The binder, a nanobody (VHH), covered a mostly helical surface of the sporulation initiation factor Spo0A C-terminal domain-containing protein from Desulfosporosinus. Hydrophobic side chains lay there among polar, basic and acidic ones.

Target sequence: MEKLDQFDLEVINALRELEIPVHLRGYEYIKTTMKVIKSNPKAIQRVIKLYETIAEMEDTTPSRVERGIRHALESAESDFLTQKKVLGTDRKLTNSEFLATLAEVVRVKLAGVA

Starting nanobody: QVQLVESGGGLVRTGGSLRLSCAASGSTSSILSRKWYRQAPGLQREWIATIYHWGVTKYASSVEGRFTGSRENEETVYLYLNNLEPEDTAVYYCEVRTSTRPGGYWGQGTQVTVSS

The predicted pose of the binder on its target:
């Protein structure tokens, strides 16, 4: 198992607050995707290649990665007020918008800007 | 099509270091990852590291902490071998995985020999 840094822990905290079910494959896909975005923030600009890479890392297909993430987000049990608190928006987000927004929120928290 | 050349092998003393290179040419924009393997005489080929396109790396437990993979650019990745022991003696191979082919592309290998 890889060590978790502060970025990884803040991602996990956000997913917990959003009540994304931990047993879903999409929960794991989100965590893996955030590790890639942590390492290379520009990865979110090439979503097709990003999903291809996550699919290789998780031994699955890009379409299953996309669908898994979407299902996990749709299965979140938190309300829109919680989403606004955690993500800064109550607008329904696509997968890529969610991933980009979460990365921004975590980076701002770690930079100490509140 | 992707062509690969591994290089950087050689003879080093125990405790020494080497930098292996995996240089790709051809249709390199389709590359998803590079995997390093090694094979000592009489043993099965062993996966040792994966370097994904975006720079994320994974290592086998046998080399973690001693070997470091890095992506230099779209064409070239390195594997840094530190604190080498005689048991690290093997031919080291790079496999390229692409989005356009279910199988991988392999290089010819580069020999690493660690003397006591």

All structures and outcomes described here were computed, and none was measured experimentally. Residues were numbered sequentially along each chain, without an antibody numbering scheme.

In the starting model, CDR1 made backbone hydrogen bonds from Ser29 and Ile31 to target Lys49, while Leu32 and Ser33 reached target Glu52 and Glu56, respectively. CDR2 contributed Tyr52, His53, Trp54 and Val56. The tryptophan lay against target Val36, Asn40, Ala43, Arg46, Lys49 and Thr53. This design was the first running best.

## Variant 1

The edits p.Leu32Phe and p.Tyr52Arg were predicted to impair binding. Binder Leu32 had rested against target Lys49 and Glu52, and binder Tyr52 against target Thr53, Glu56 and Met57. The variant could not be placed reliably, so its contacts were unknown. Removing the ring beside the methionine or enlarging the leucine could each have spoiled the fit.

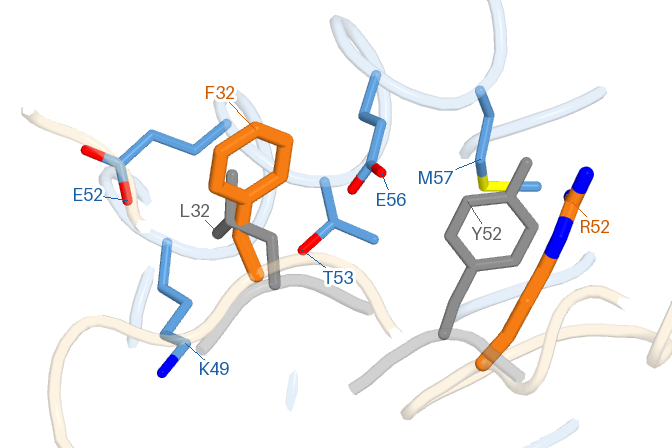
Edits p.Leu32Phe and p.Tyr52Arg laid onto the earlier pose, with old side chains gray, new ones orange and target Lys49, Glu52, Thr53, Glu56 and Met57 blue. The close-ups each come from a single predicted structure, whose polar contacts are dashed; only those that persist from model to model count as bonds in the text.

## Variant 2

With p.Ser29Asp and p.Leu32Tyr, the modelled interaction got weaker. No dependable pose emerged. Binder Ser29 had bonded to target Lys49 through its backbone, so an acidic side chain would not necessarily have added anything, and tyrosine may have been too bulky for the leucine's place.

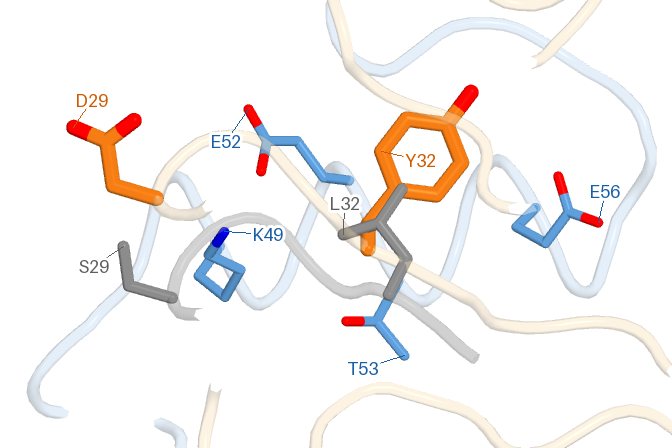
Edits p.Ser29Asp and p.Leu32Tyr beside target Lys49, Glu52, Thr53 and Glu56.

## Variant 3

The predicted effect of p.Ser33Asp with p.Ser99Thr was negative. Binder Ser33 had hydrogen-bonded to target Glu56, while Ser99 in CDR3 only grazed target Glu52. Repulsion between the new aspartate and target Glu56 was plausible, although the pose was too uncertain to show it.

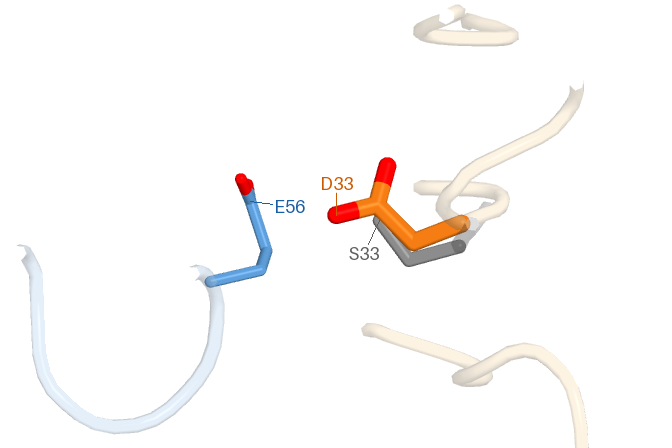
Edit p.Ser33Asp beside target Glu56.

## Variant 4

Together, p.Arg34Gln and p.His53Ile were predicted to improve binding, and the variant became the running best. Binder position 34 in CDR1 had no stable contact before or after, and Ile53 lay against target Lys49 as the histidine had. Binder Trp54 additionally reached target Leu50, perhaps by settling closer. The contacts did not reveal which edit mattered.

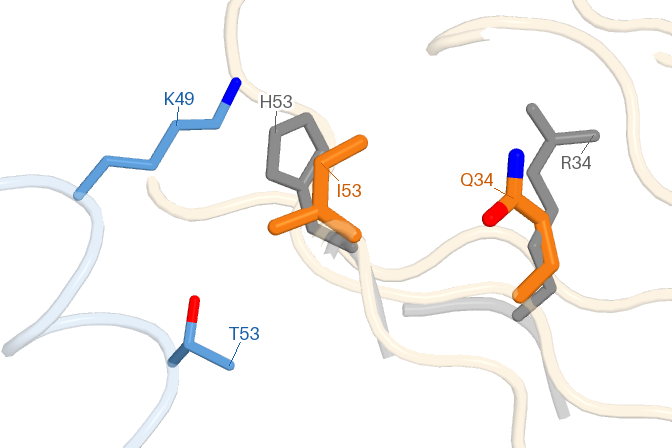
Edits p.Arg34Gln and p.His53Ile with target Lys49 and Thr53.

## Variant 5

The modelled interaction got much weaker with p.Tyr52Val and p.Arg97Tyr. The variant had no trustworthy placement. Valine was probably too short to span target Thr53, Glu56 and Met57 as the tyrosine had. Binder Arg97 in CDR3 had only brushed target Glu56, but losing its charge may also have contributed.

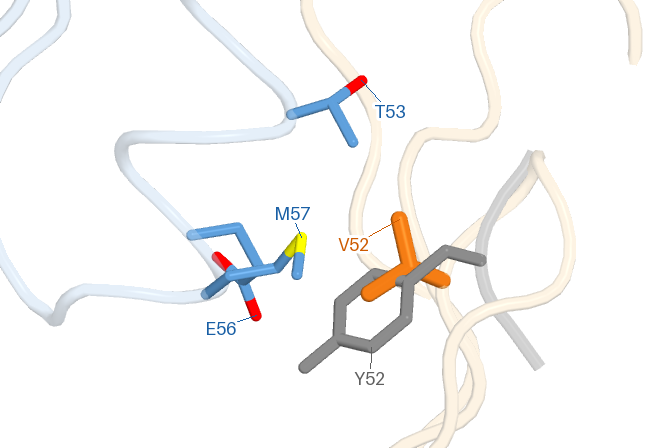
Edit p.Tyr52Val beside target Thr53, Glu56 and Met57.

## Variant 6

The pair p.Ser33Thr and p.Val56Ile had a strongly negative predicted effect. Binder Ser33 had bonded to target Glu56, and binder Val56 had touched target Val36. Each edit added only one carbon, which suggested limited room at one site or both, but no reliable pose was available to confirm crowding.

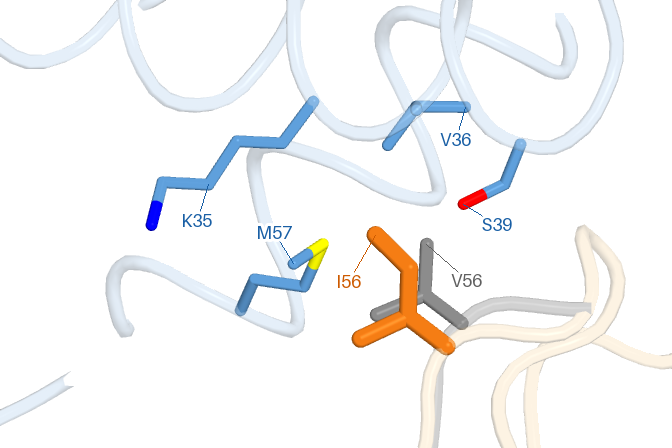
Edit p.Val56Ile near target Lys35, Val36, Ser39 and Met57.

## Variant 7

The edits p.Ile53Tyr and p.Trp54Phe were predicted to improve binding greatly, and both were carried forward. Binder Tyr53 kept the contact with target Lys49 and added packing and a hydrogen bond with target Arg46. Tyrosine can offer both a flat face to long basic side chains and a hydroxyl to their polar ends.

Binder Phe54 gave up the tryptophan's contact with target Arg46 and its hydrogen bond to target Thr53, yet still lay against target Val36, Asn40, Ala43, Lys49, Leu50 and Thr53. The smaller ring may have filled this site while leaving the arginine to its neighbour, though neither edit was tested alone.

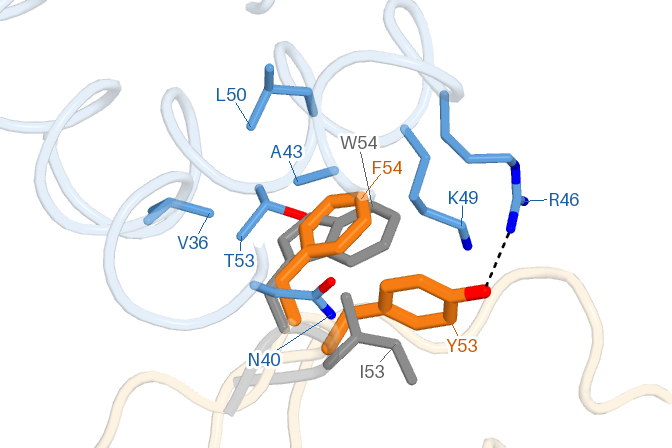
Edits p.Ile53Tyr and p.Trp54Phe among target Val36, Asn40, Ala43, Arg46, Lys49, Leu50 and Thr53.

## Variant 8

Introducing p.Ser30Val and p.Leu32Phe made the modelled interaction weaker. Binder position 30 stayed marginal to target Lys49. Phe32 touched target Glu56 in addition to the leucine's partner, target Glu52, but binder Ser29 and Ile31 lost their backbone hydrogen bonds to target Lys49. The extra packing apparently did not compensate for a disturbed CDR1 backbone.

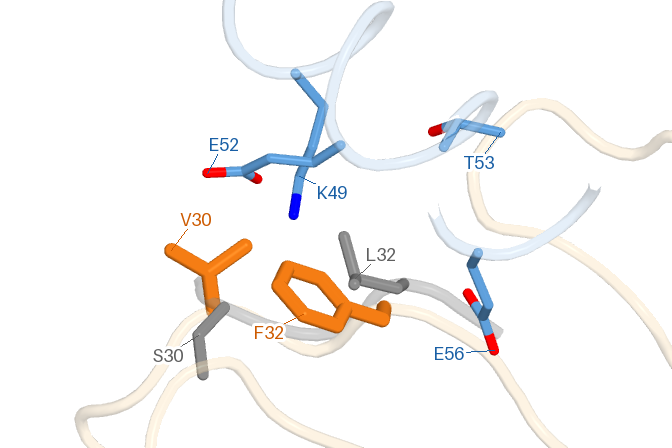
Edits p.Ser30Val and p.Leu32Phe beside target Lys49, Glu52, Thr53 and Glu56.

## Variant 9

For p.Ser33Ala with p.Lys58Tyr, the predicted effect was positive, making this variant the running best. Binder Ala33 gave up the serine's hydrogen bond to target Glu56. In CDR2, Tyr58 lay against target Glu2 and Met57, whereas the lysine had only skimmed the methionine. Elsewhere, binder Arg97 gained packing and a salt bridge with target Glu56, and binder Leu32 regained contact with target Lys49. The benefit could have come from covering the methionine with a ring, from giving the glutamate a charged partner, or from both.

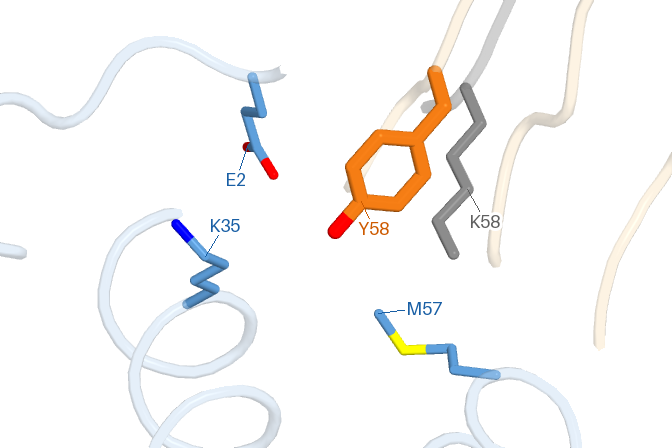
Edit p.Lys58Tyr near target Glu2, Lys35 and Met57.

## Variant 10

Together, p.Phe54Glu and p.Ser99Asp were predicted to impair binding severely. Binder Glu54 hydrogen-bonded to target Thr53 but kept only target Val36 and Thr53 from the ring's broad set of partners. Binder Asp99 still touched target Glu52, now bringing like charges together. Packing of binder Leu32 with target Glu56 and of binder Tyr53 with target Arg46 also disappeared. Lost hydrophobic contact and charge repulsion were both likely costs.

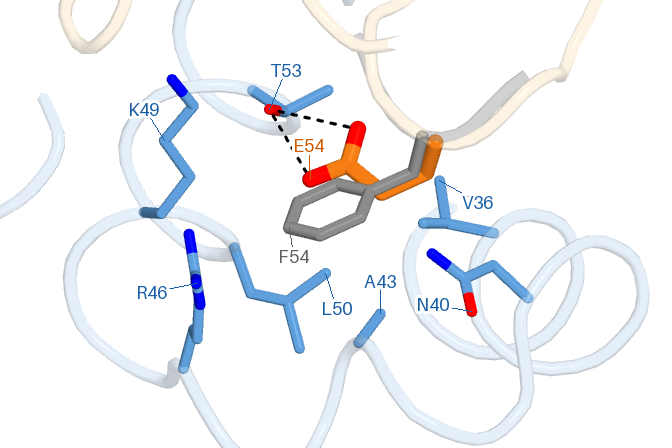
Edit p.Phe54Glu among target Val36, Asn40, Ala43, Arg46, Lys49, Leu50 and Thr53.

## Variant 11

With p.Leu32Ile and p.Tyr53Lys, the modelled interaction became far weaker. Binder Ile32 retained target Glu56 but lost target Lys49 and Glu52. Binder Lys53 still touched target Lys49, but placed a positive charge near target Arg46, the tyrosine's former hydrogen-bond partner. Backbone bonds from binder Ile31 to target Lys49 and from binder Phe54 to target Asn40 were lost. A new salt bridge between binder Lys35 and target Glu56 evidently did not offset these changes.

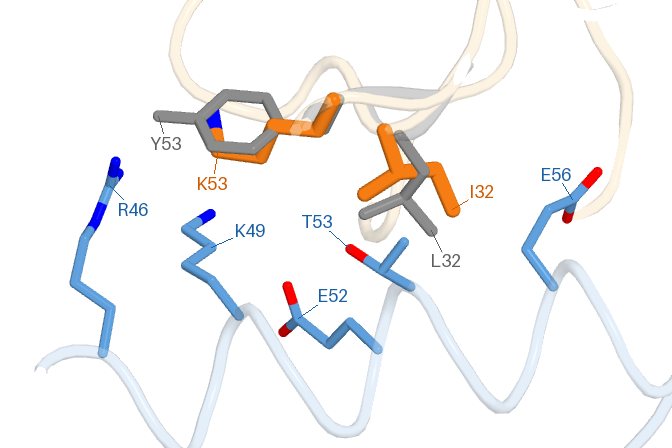
Edits p.Leu32Ile and p.Tyr53Lys beside target Arg46, Lys49, Glu52, Thr53 and Glu56.

## Variant 12

The predicted effect of p.Tyr53Asp and p.Phe54Trp was strongly negative. Binder Asp53 formed a salt bridge with target Lys49 but no longer engaged target Arg46. The restored tryptophan left target Ala43, Lys49 and Leu50 for target Met57 and Ser39, hydrogen-bonding to the serine. CDR1 lost its backbone bonds to target Lys49 and its Leu32 contact with target Glu56, although binder Lys35 paired with that glutamate. The pattern suggested a displaced interface that salt bridges could not rescue.

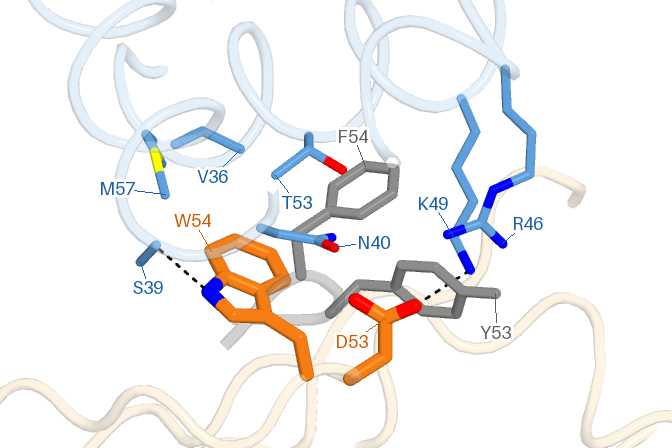
Edits p.Tyr53Asp and p.Phe54Trp among target Val36, Ser39, Asn40, Arg46, Lys49, Thr53 and Met57.

## Variant 13

The edits p.Val56Trp and p.Arg97Asn were predicted to impair binding markedly. Binder Trp56 reached target Lys35, Ser39 and Met57 in place of target Val36. Binder Asn97 stayed against target Glu56 with a hydrogen bond replacing the salt bridge, while the binder's own Lys35 formed a salt bridge to that glutamate. The tryptophan may have been too large for the valine's site, and asparagine a poorer partner for the acid.

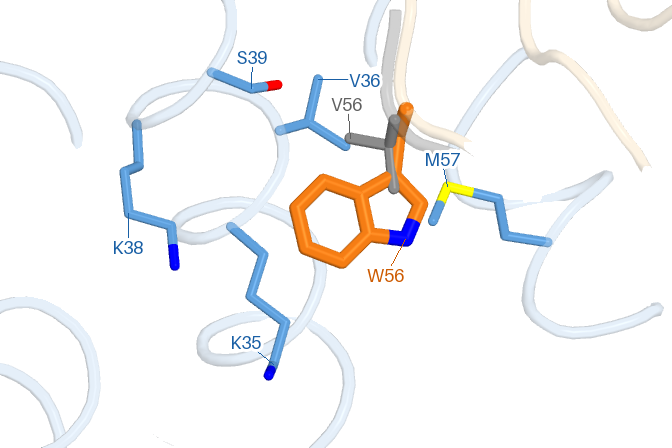
Edit p.Val56Trp near target Lys35, Val36, Lys38, Ser39 and Met57.

## Variant 14

The modelled interaction got weaker with p.Tyr53Thr and p.Ser99Asn. Binder Thr53 kept target Lys49 but lost target Arg46, and binder Asn99 exchanged packing for a hydrogen bond with target Glu52. Binder Phe54 picked up contact with the arginine while losing its backbone bond to target Asn40. Threonine probably lacked the reach to replace the tyrosine.

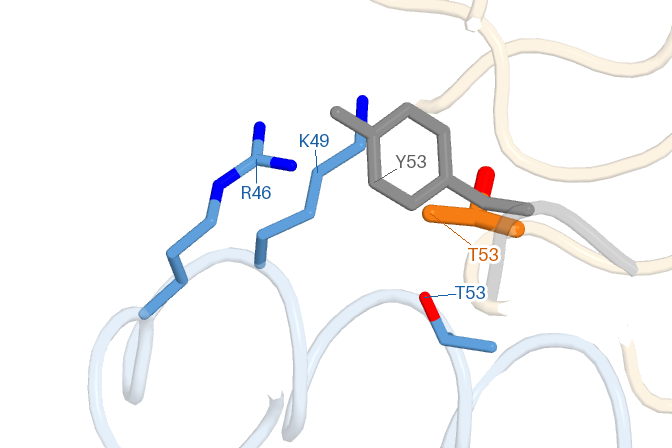
Edit p.Tyr53Thr beside target Arg46, Lys49 and Thr53.

## Variant 15

Combining p.Leu32Phe and p.Phe54Ile had a large negative predicted effect. Binder position 32 lost target Lys49, and Ile54 kept most of the ring's contacts but no longer packed against target Asn40. Binder Arg97 lost its packing with target Glu56, which gained a salt bridge from binder Lys35 and a hydrogen bond from binder Tyr52. Binder Ser99 also bonded to target Glu52. These mixed changes did not readily explain the size of the decline.

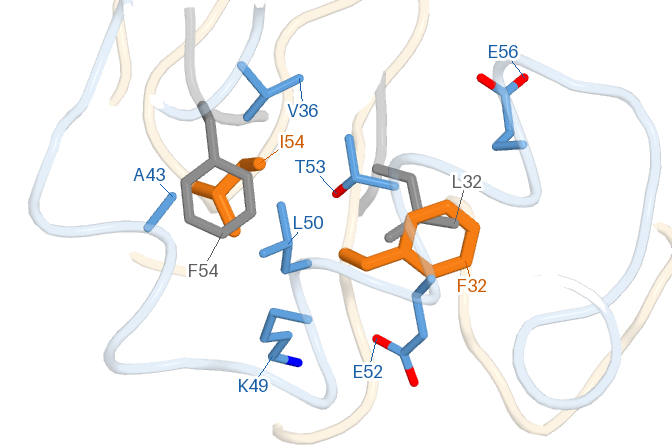
Edits p.Leu32Phe and p.Phe54Ile among target Val36, Ala43, Lys49, Leu50, Glu52, Thr53 and Glu56.

## Variant 16

The pair p.Tyr53Asp and p.Val56Phe made the modelled interaction much weaker. Binder Asp53 again formed a salt bridge with target Lys49 at the expense of target Arg46. Binder Phe56 left target Val36 for target Lys35 and Met57, and binder Tyr58 lost that methionine, suggesting that the two rings competed for the same surface.

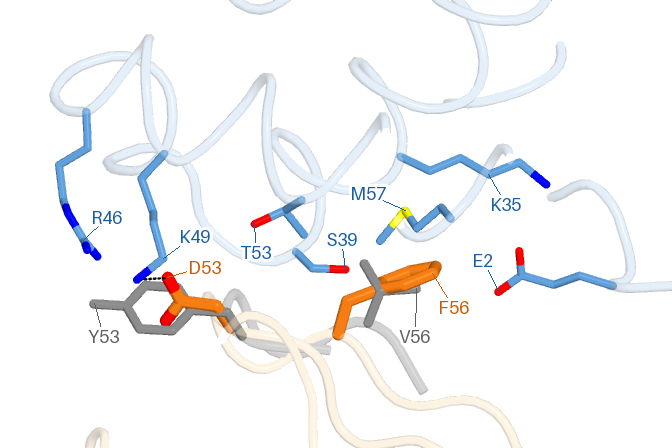
Edits p.Tyr53Asp and p.Val56Phe near target Glu2, Lys35, Ser39, Arg46, Lys49, Thr53 and Met57.

## Final design

Variant 9 was the best overall, with a confidently modelled interface and much stronger predicted binding than the start. Its net edits were p.Ser33Ala, p.Arg34Gln, p.His53Tyr, p.Trp54Phe and p.Lys58Tyr.

Final nanobody: QVQLVESGGGLVRTGGSLRLSCAASGSTSSILAQKWYRQAPGLQREWIATIYYFGVTYYASSVEGRFTGSRENEETVYLYLNNLEPEDTAVYYCEVRTSTRPGGYWGQGTQVTVSS

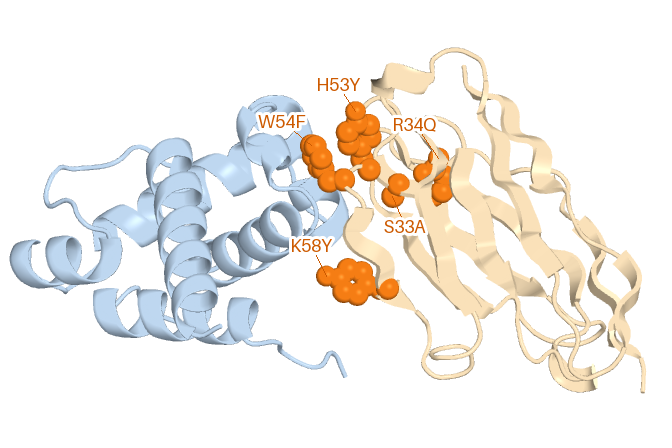
The final complex, with the target pale blue, the binder pale orange and side chains differing from the start as orange spheres.

## What the predictions favored

Because edits came in pairs, preferences at single positions remained inferences. The predictions favored an aromatic CDR2: Phe54 on the patch around target Val36, Ala43 and Leu50, Tyr53 across target Arg46 and Lys49, and Tyr52 and Tyr58 against target Met57. A compact Val56 in the same loop met target Val36.

Around this core, the favored binder kept the backbone bonds of Ser29 and Ile31 to target Lys49, leucine at position 32 and a small, neutral residue at position 33. Binder Arg97 and framework Glu74 formed salt bridges with target Glu56 and Arg46, respectively, and binder Ser99 sat against target Glu52.

The predictions disfavored variants with aromatic residues at binder position 32, larger residues at 56, or non-aromatic replacements for the final rings at 52 to 54. The same held for like charges near target Arg46, Glu52 or Glu56. New salt bridges and hydrogen bonds did not rescue variants that disrupted the final design's packing.